# Substitutions at the interface between a nanobody and a periplasmic protein

A lone tryptophan, carried on a loop beside a helical surface of aromatic, aliphatic and charged side chains, is the most distinctive residue of the site examined here. The target was a periplasmic protein, or possibly one domain of it, and the binder was a 119-residue nanobody.

Target sequence: MHGRLYLIALLLAGPALASEPSRYSYDEAPTDGYMYAVRYKQAKLACESLPDDLEADYAKAMRLTKEANPEFERTFVKGLAADLRWRKPATPEDQHLECDQSQHALRVTVSLARQWFPGAW

Starting nanobody: QVKLQESGGGLVQPGESLTLSCAVSVRISVIISMGWYRQAPGKQREMVASINIFGEIDYLDSVKGRFTVSRDNTKNTVKLQMNSLKPEDTAIYYCNANVAGNGDVRDYWGQGTQVTVSS

Structure prediction before any mutation:
């Protein structure tokens, strides 16, 4: 019982832990699983390959966020299954631009995860 | 569009090691998980090892501590390091990938590679 009361008190202190990532307050909550999946699919569609370090960082960000969010996997599966209605750009130059923009979205997503889980990097 | 190519099987003595490799060729898809299944004569196919998109790894109980699944750090390649091989490990080993396309999710299978451990 007493250890469970400490868990309740730690849940009340949870907002303080969540406030530690407030250095970047543009987004008040961790990116959800749907957006993780959609952004990753978009990048895989637009890019022939992704840098290995970005792949590893994105996978880590997903794992940390999944561990902290009980709804993550359910929404992630929905995002993976979603039809993005993607169309291949007509020129290699446009495809390179879309790939660059898609990689940037992944890097922003990783950066937000670093803010939410600073001790895990 | 998705192709899986296995390599590394063969005939070995008990206690020896083998490394299986599978190159997964995808272009416009997301690999949710990759892994290895095996099927011995007269038995059902069973999962041996898998690694998912979150980096989580799962092993068949009888191979834990002896087999290690890993991803090649430069390509969509999954490897199975098989140490301390036993006659019971004799089977056809299949590479598997679960892949999300733009609007569907499918399993893909290699043709299989034979591993034979002499008794």
């Amino acid at each position: 019982m007493h250890g469970r009361l400490y868990l309740i008190a730690l849940l009340l202190a949870g907002p303080a832990l969540a406030s530690e990532p407030s250095r970047y307050s543009y987004d008040e909550a961790p990116t959800d699983g749907y957006m993780y999946a959609v952004r990753y699919k978009q990048a895989k569609l637009a890019c022939e390959s992704l840098p290995d370090d970005l792949e590893a960082d994105y996978a880590k960000a997903m794992r940390l966020t999944k561990e902290a969010n009980p709804e993550f996997e359910r929404t992630f599966v929905k995002g993976l299954a979603a039809d993005l209605r993607w169309r291949k750009p007509a020129t290699p130059e446009d495809q390179h631009l879309e790939c660059d923009q898609s990689q940037h979205a992944l890097r922003v997503t990783v950066s937000l995860a670093r803010q939410w889980f600073p001790g895990a990097w | 569009q998705v192709k899986l190519q296995e390599s590394g099987g063969g005939l070995v003595q008990p206690g020896e090691s083998l490394t299986l490799s599978c190159a997964v060729s995808v272009r416009i898809s997301v690999i949710i998980s990759m892994g290895w299944y095996r099927q011995a004569p007269g038995k059902q196919r069973e999962m041996v090892a898998s690694i998912n998109i979150f980096g989580e790894i799962d092993y068949l109980d009888s191979v834990k501590g002896r087999f290690t699944v890993s991803r090649d750090n430069t390509k969509n390649t999954v490897k199975l390091q098989m140490n301390s091989l036993k006659p019971e490990d004799t089977a056809i080993y299949y590479c598997n990938a679960n892949v999300a396309g733009n609007g569907d999710v499918r399993d893909y299978w290699g043709q299989g590679t034979q591993v034979t451990v002499s008794s």

All structures and changes in binding were predicted, and none was measured. Numbering is sequential along each chain and follows no antibody scheme.

At the outset, the binder's CDR1 lay against target Tyr40, Lys41, Lys44, Leu45 and Leu80. CDR2 covered a largely hydrophobic helical patch around target Met62 and Phe76, and CDR3 reached target Lys41, Leu80 and the loop at Leu84. Each variant was built on and compared with the best design so far, called the reference.

## Ile53Ala

Computed binding went down with Ile53Ala in CDR2. The isoleucine had rested against target Tyr40, Met62 and Phe76, a nonpolar surface that alanine was probably too short to cover. The variant could not be placed reliably on the target.

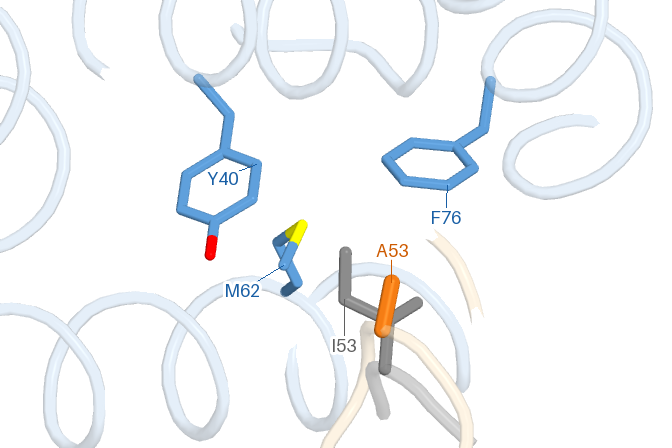
Ile53Ala, with the old side chain in gray, the new one in orange, and target Tyr40, Met62 and Phe76 in blue. These views use one predicted model apiece and draw its polar contacts as dashes; the text counts only contacts that most of the models share.

## Arg27Lys

The CDR1 substitution Arg27Lys left computed binding about the same and was not kept. Neither side chain held a steady target contact. A backbone hydrogen bond from binder Asn102 to target Lys41 disappeared without evident cost.

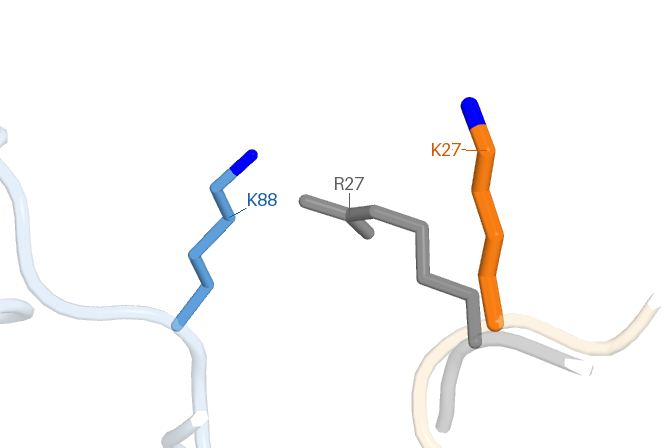
Arg27Lys, shown with target Lys88.

## Phe54Ala

With Phe54Ala in CDR2, computed binding fell. The ring had lain among target Met62, Arg63, Lys66, Phe72 and Phe76, where aromatic rings and long aliphatic stems suit a broad hydrophobic partner. Alanine presumably gave up this packing, although its pose was uncertain.

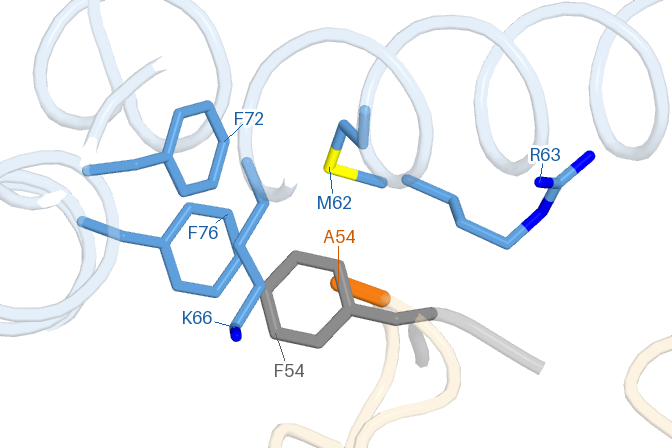
Phe54Ala among target Met62, Arg63, Lys66, Phe72 and Phe76.

## Phe54Ser

Phe54Ser also lowered computed binding. No dependable pose emerged, but a small, polar serine would be a poor replacement for a ring against target Met62, Phe72 and Phe76.

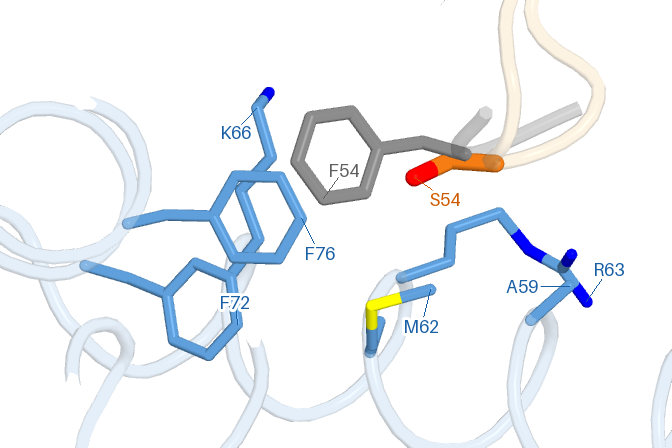
Phe54Ser laid onto the reference pose, near target Met62, Phe72 and Phe76.

## Ser29Arg and Gly103Ile

Computed binding went down when Ser29Arg in CDR1 was combined with Gly103Ile in CDR3. The serine had only grazed target Lys44, and the glycine had been similarly marginal near target Lys41 and Ala81 to Asp83. Charge repulsion or crowding was conceivable, but the complex was poorly defined and neither substitution could be blamed alone.

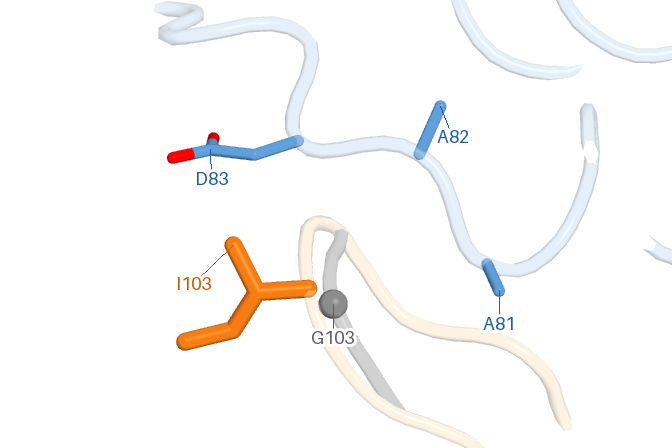
Gly103Ile beside target Ala81, Ala82 and Asp83.

## Asn102Gly and Gly103Tyr

The CDR3 pair Asn102Gly and Gly103Tyr reduced computed binding. Binder Asn102 had hydrogen-bonded through its backbone to target Lys41 and through its side chain to the backbone of target Leu84. Either removing that amide or adding a ring next door may have been responsible, and the pose was too uncertain to say which.

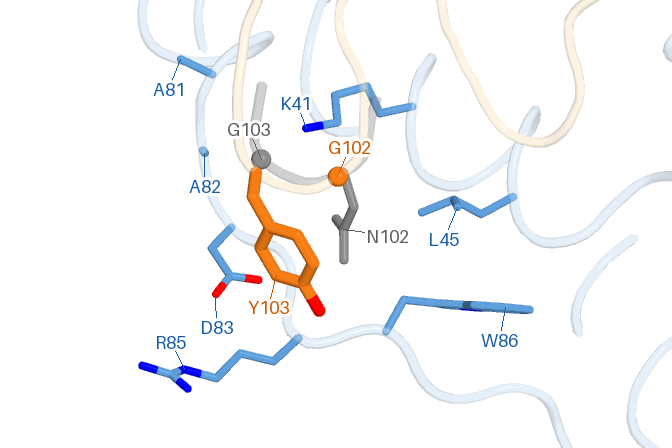
Asn102Gly and Gly103Tyr, with target Lys41, Leu45, Asp83 and Trp86.

## Ile53Leu and Glu56Arg

Together, Ile53Leu and Glu56Arg in CDR2 brought computed binding down. Leucine changed the branching of a side chain that had fitted against target Tyr40, Met62 and Phe76. Arginine reversed the charge that had formed a salt bridge with target Lys66. The variant had no trustworthy pose, and the two effects were not separable.

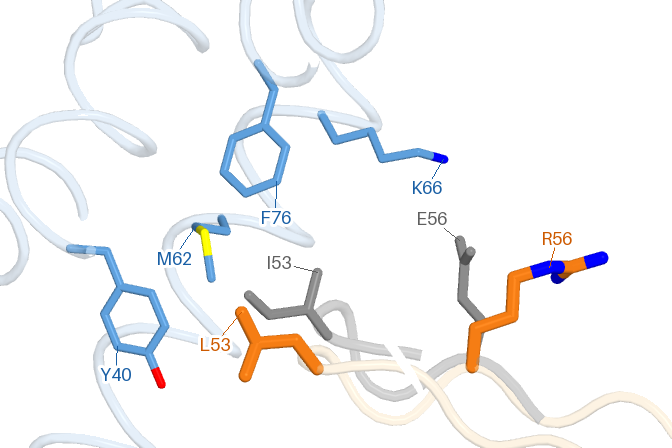
Ile53Leu and Glu56Arg laid onto the reference pose, with target Tyr40, Met62, Lys66 and Phe76.

## Phe54Ile

Computed binding dropped with Phe54Ile. The new contacts could not be established, but the result suggested that hydrophobicity alone was insufficient. A shorter, branched side chain probably could not match the reach of a flat ring toward target Phe72 and Phe76.

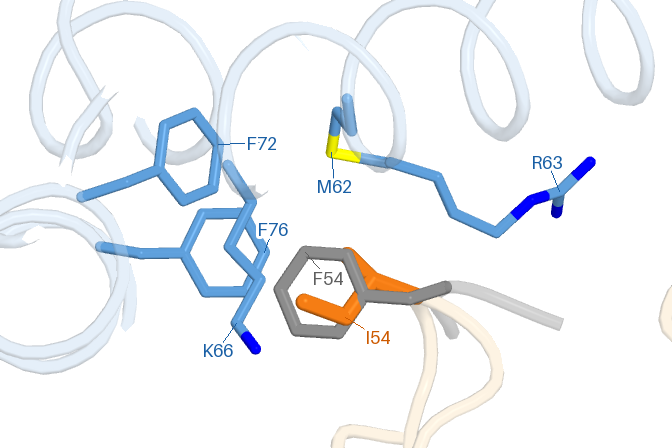
Phe54Ile among target Met62, Arg63, Lys66, Phe72 and Phe76.

## Gly101Asn

Gly101Asn in CDR3 made little difference to computed binding, and the glycine stayed. Its hydrogen bond to target Lys41 had used the backbone, which asparagine could in principle also supply. Whether the bond survived was unclear because the variant's placement was doubtful.

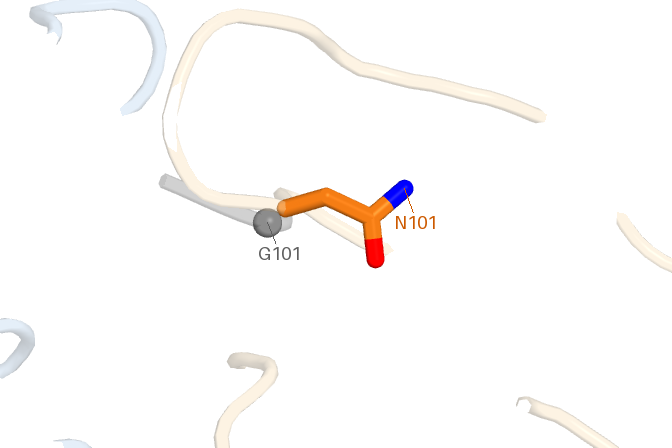
Gly101Asn, with no target residue near enough to be drawn.

## Glu56Trp

The Glu56Trp variant showed lower computed binding. A bulky, neutral indole cannot form the glutamate's salt bridge with target Lys66. That loss was a plausible cause, although no reliable pose was available to support it.

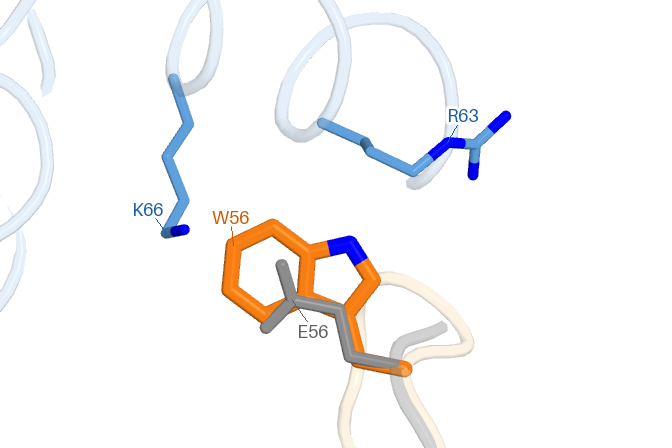
Glu56Trp laid onto the reference pose, beside target Arg63 and Lys66.

## Phe54Asn

With Phe54Asn, computed binding went down. The pose was again unresolved, but a polar amide seemed ill suited to the patch around target Met62 and Phe76. Like alanine, serine and isoleucine, it lacked the large aromatic surface.

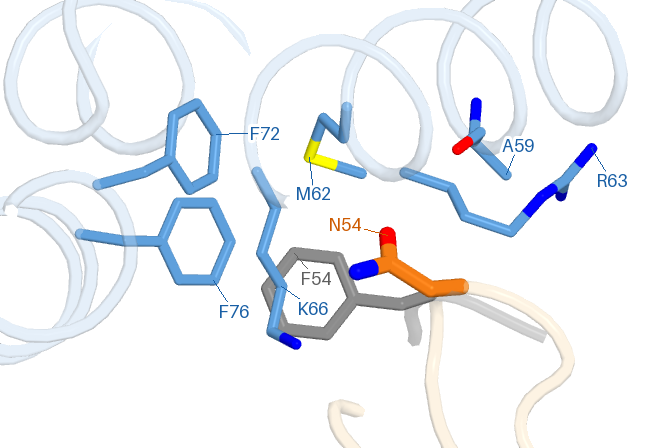
Phe54Asn laid onto the reference pose, near target Met62, Phe72 and Phe76.

## Asn102Gly

On its own, Asn102Gly lowered computed binding. Glycine has no side chain to bond with the backbone of target Leu84, and it may also have loosened CDR3, though the structure was uncertain. The earlier decline alongside Gly103Tyr therefore need not have come from the tyrosine.

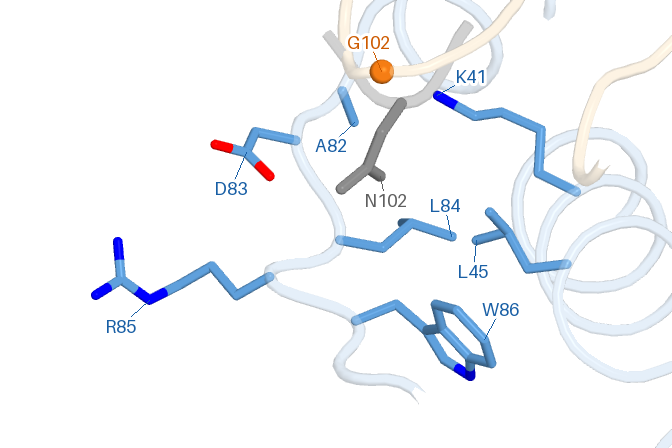
Asn102Gly laid onto the reference pose, with target Lys41, Leu45 and Ala82 to Trp86.

## Ile32Tyr

Computed binding went up by a large margin with Ile32Tyr in CDR1, and this variant replaced the starting design as the reference. Isoleucine had packed only against target Leu80. Tyrosine kept that contact, extended to target Phe76 and hydrogen-bonded to target Glu73. Its ring and hydroxyl apparently suited a helical face where nonpolar residues adjoin a carboxylate.

CDR3 gained contacts too. Binder Asn102 formed a backbone-to-backbone hydrogen bond with target Leu84, and binder Val105 settled against target Leu80.

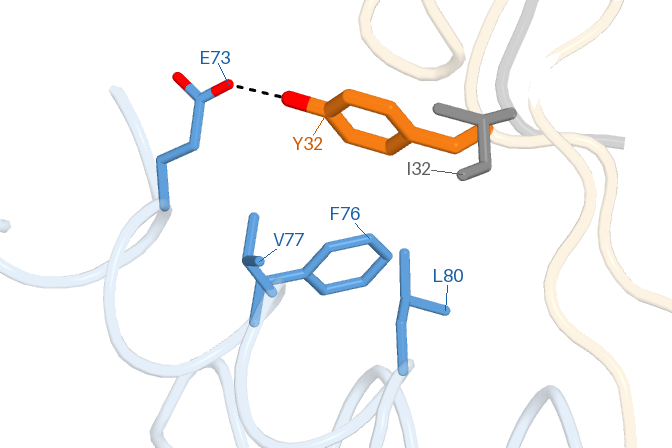
Ile32Tyr against target Glu73, Phe76, Val77 and Leu80.

## Arg27Thr

Computed binding held roughly steady with Arg27Thr, which was not carried forward. In the new reference, binder Arg27 had formed a salt bridge with target Glu48. Threonine made no lasting contact, while binder Asn102 gained packing against target Leu45. Either the bridge contributed little or its loss was offset.

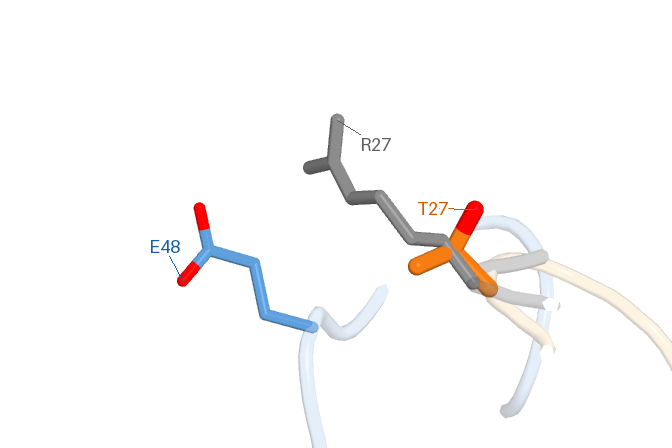
Arg27Thr, shown with target Glu48.

## Gly103Gln

Gly103Gln raised computed binding and entered the reference. Where glycine had merely brushed the target, glutamine packed against target Asp83. The neighbouring binder Asn102 also gained contact with target Leu45 and a hydrogen bond to the backbone of target Arg85. A flexible, uncharged polar side chain may thus have helped seat CDR3 along the target loop.

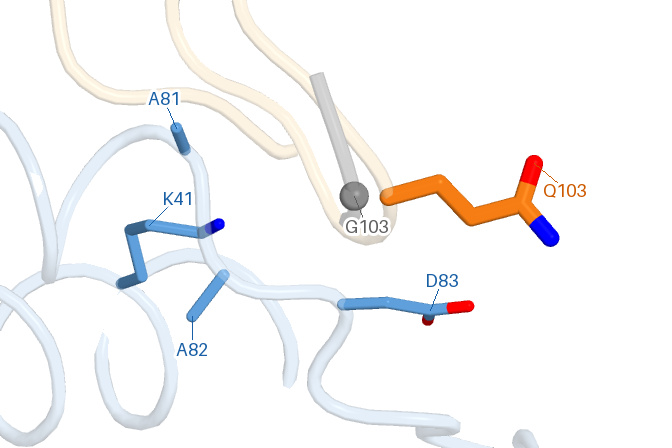
Gly103Gln, with target Lys41, Ala81, Ala82 and Asp83.

## Asn102Lys

Computed binding declined with Asn102Lys, so the asparagine remained. Lysine preserved the backbone hydrogen bond to target Lys41 and the packing against target Leu45 and Trp86. It lost the bonds to the main chain of target Leu84, Arg85 and Trp86. Taken with the glycine result, this suggested that the loop favored a short amide able to both donate and accept hydrogen bonds.

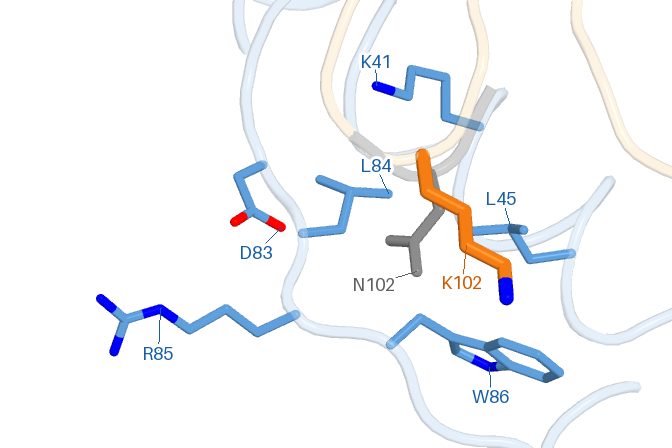
Asn102Lys, with target Lys41, Leu45 and Asp83 to Trp86.

## Ile28Arg and Val105Ile

When Ile28Arg in CDR1 was paired with Val105Ile in CDR3, computed binding went up, and both were carried forward. Arginine retained the packing against target Leu45, hydrogen-bonded to that residue's backbone and formed a salt bridge with target Glu48, despite lying near the like charge of target Lys88. Binder Ile105 touched target Leu80 and Ala81, as valine had. The new contacts belonged to the arginine, but neither substitution was tested alone, so the gain could be assigned only to the pair.

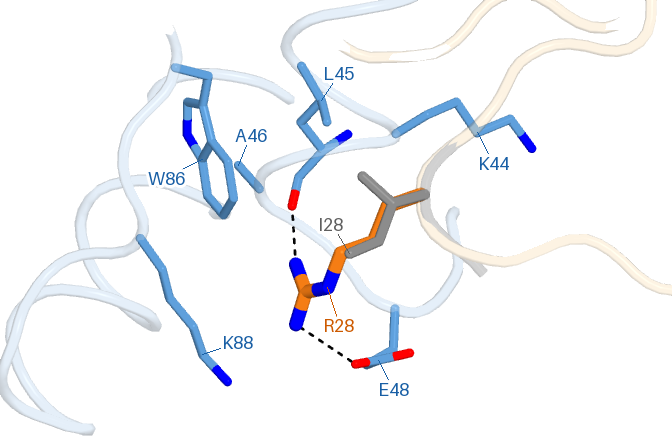
Ile28Arg near target Lys44, Leu45, Glu48, Trp86 and Lys88.

## Arg28Lys

Arg28Lys left computed binding essentially level, and the reference kept arginine. Lysine reproduced the interactions with target Leu45 and Glu48 and added packing against target Lys44. Meanwhile, binder Arg27 lost its bridge to target Glu48, and binder Val30 lost its packing against target Lys44. Either long, positive side chain appeared adequate here.

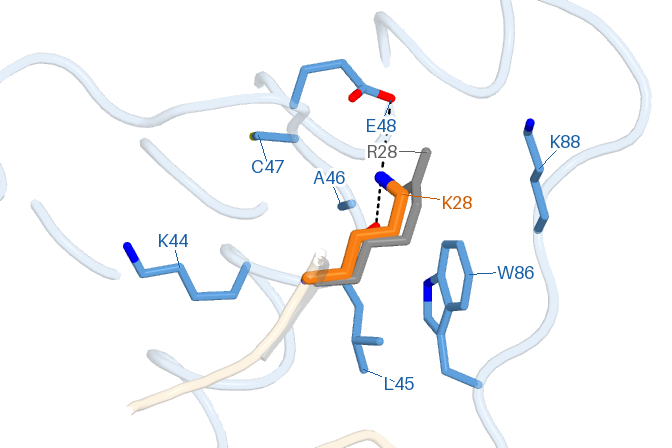
Arg28Lys near target Lys44, Leu45, Glu48, Trp86 and Lys88.

## Ile105Tyr

No clear change in computed binding followed Ile105Tyr, and it was not adopted. The ring reached target Val77 as well as Leu80 and Ala81, and binder Arg28 gained contact with target Trp86. However, binder Asn102 lost its backbone hydrogen bonds to target Lys41 and Leu84, which may have cancelled the benefit of the extra packing.

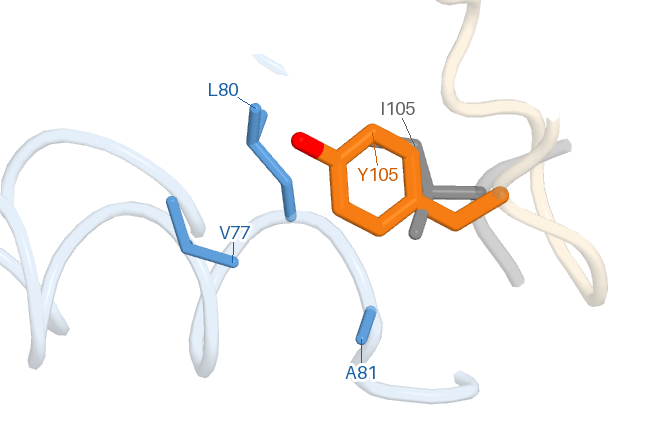
Ile105Tyr against target Val77, Leu80 and Ala81.

## Ile28Arg, Ile32Tyr, Gly103Gln and Val105Ile together

The best design overall carried these four substitutions. Its computed binding was far above that of the starting nanobody, and its interface was predicted with confidence.

Final nanobody: QVKLQESGGGLVQPGESLTLSCAVSVRRSVIYSMGWYRQAPGKQREMVASINIFGEIDYLDSVKGRFTVSRDNTKNTVKLQMNSLKPEDTAIYYCNANVAGNQDIRDYWGQGTQVTVSS

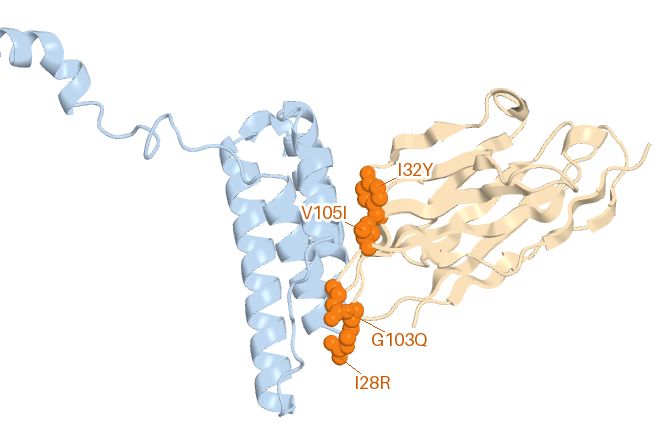
The final complex, with the target in pale blue, the binder in pale orange and the substituted side chains as orange spheres.

On the target's helices, the predictions favored aromatic and aliphatic packing with polar contacts alongside. Binder Tyr32 spanned target Glu73, Phe76, Val77 and Leu80. Binder Ile53 and Phe54 covered the patch around target Met62 and Phe76, and acidic binder Glu56 paired with target Lys66.

Along the target's loops, they favored an asparagine at binder position 102 to bond with the main chain, and glutamine at 103 against target Asp83. A long, positive residue at binder position 28, facing target Leu45 and Glu48, was favored in combination with isoleucine at 105. Binder positions 27, 101 and 105 tolerated the single replacements tried.

The predictions argued against shortening binder Ile53, removing the ring of Phe54, replacing the charge of Glu56 with neutral bulk, or exchanging the amide of Asn102 for glycine or lysine.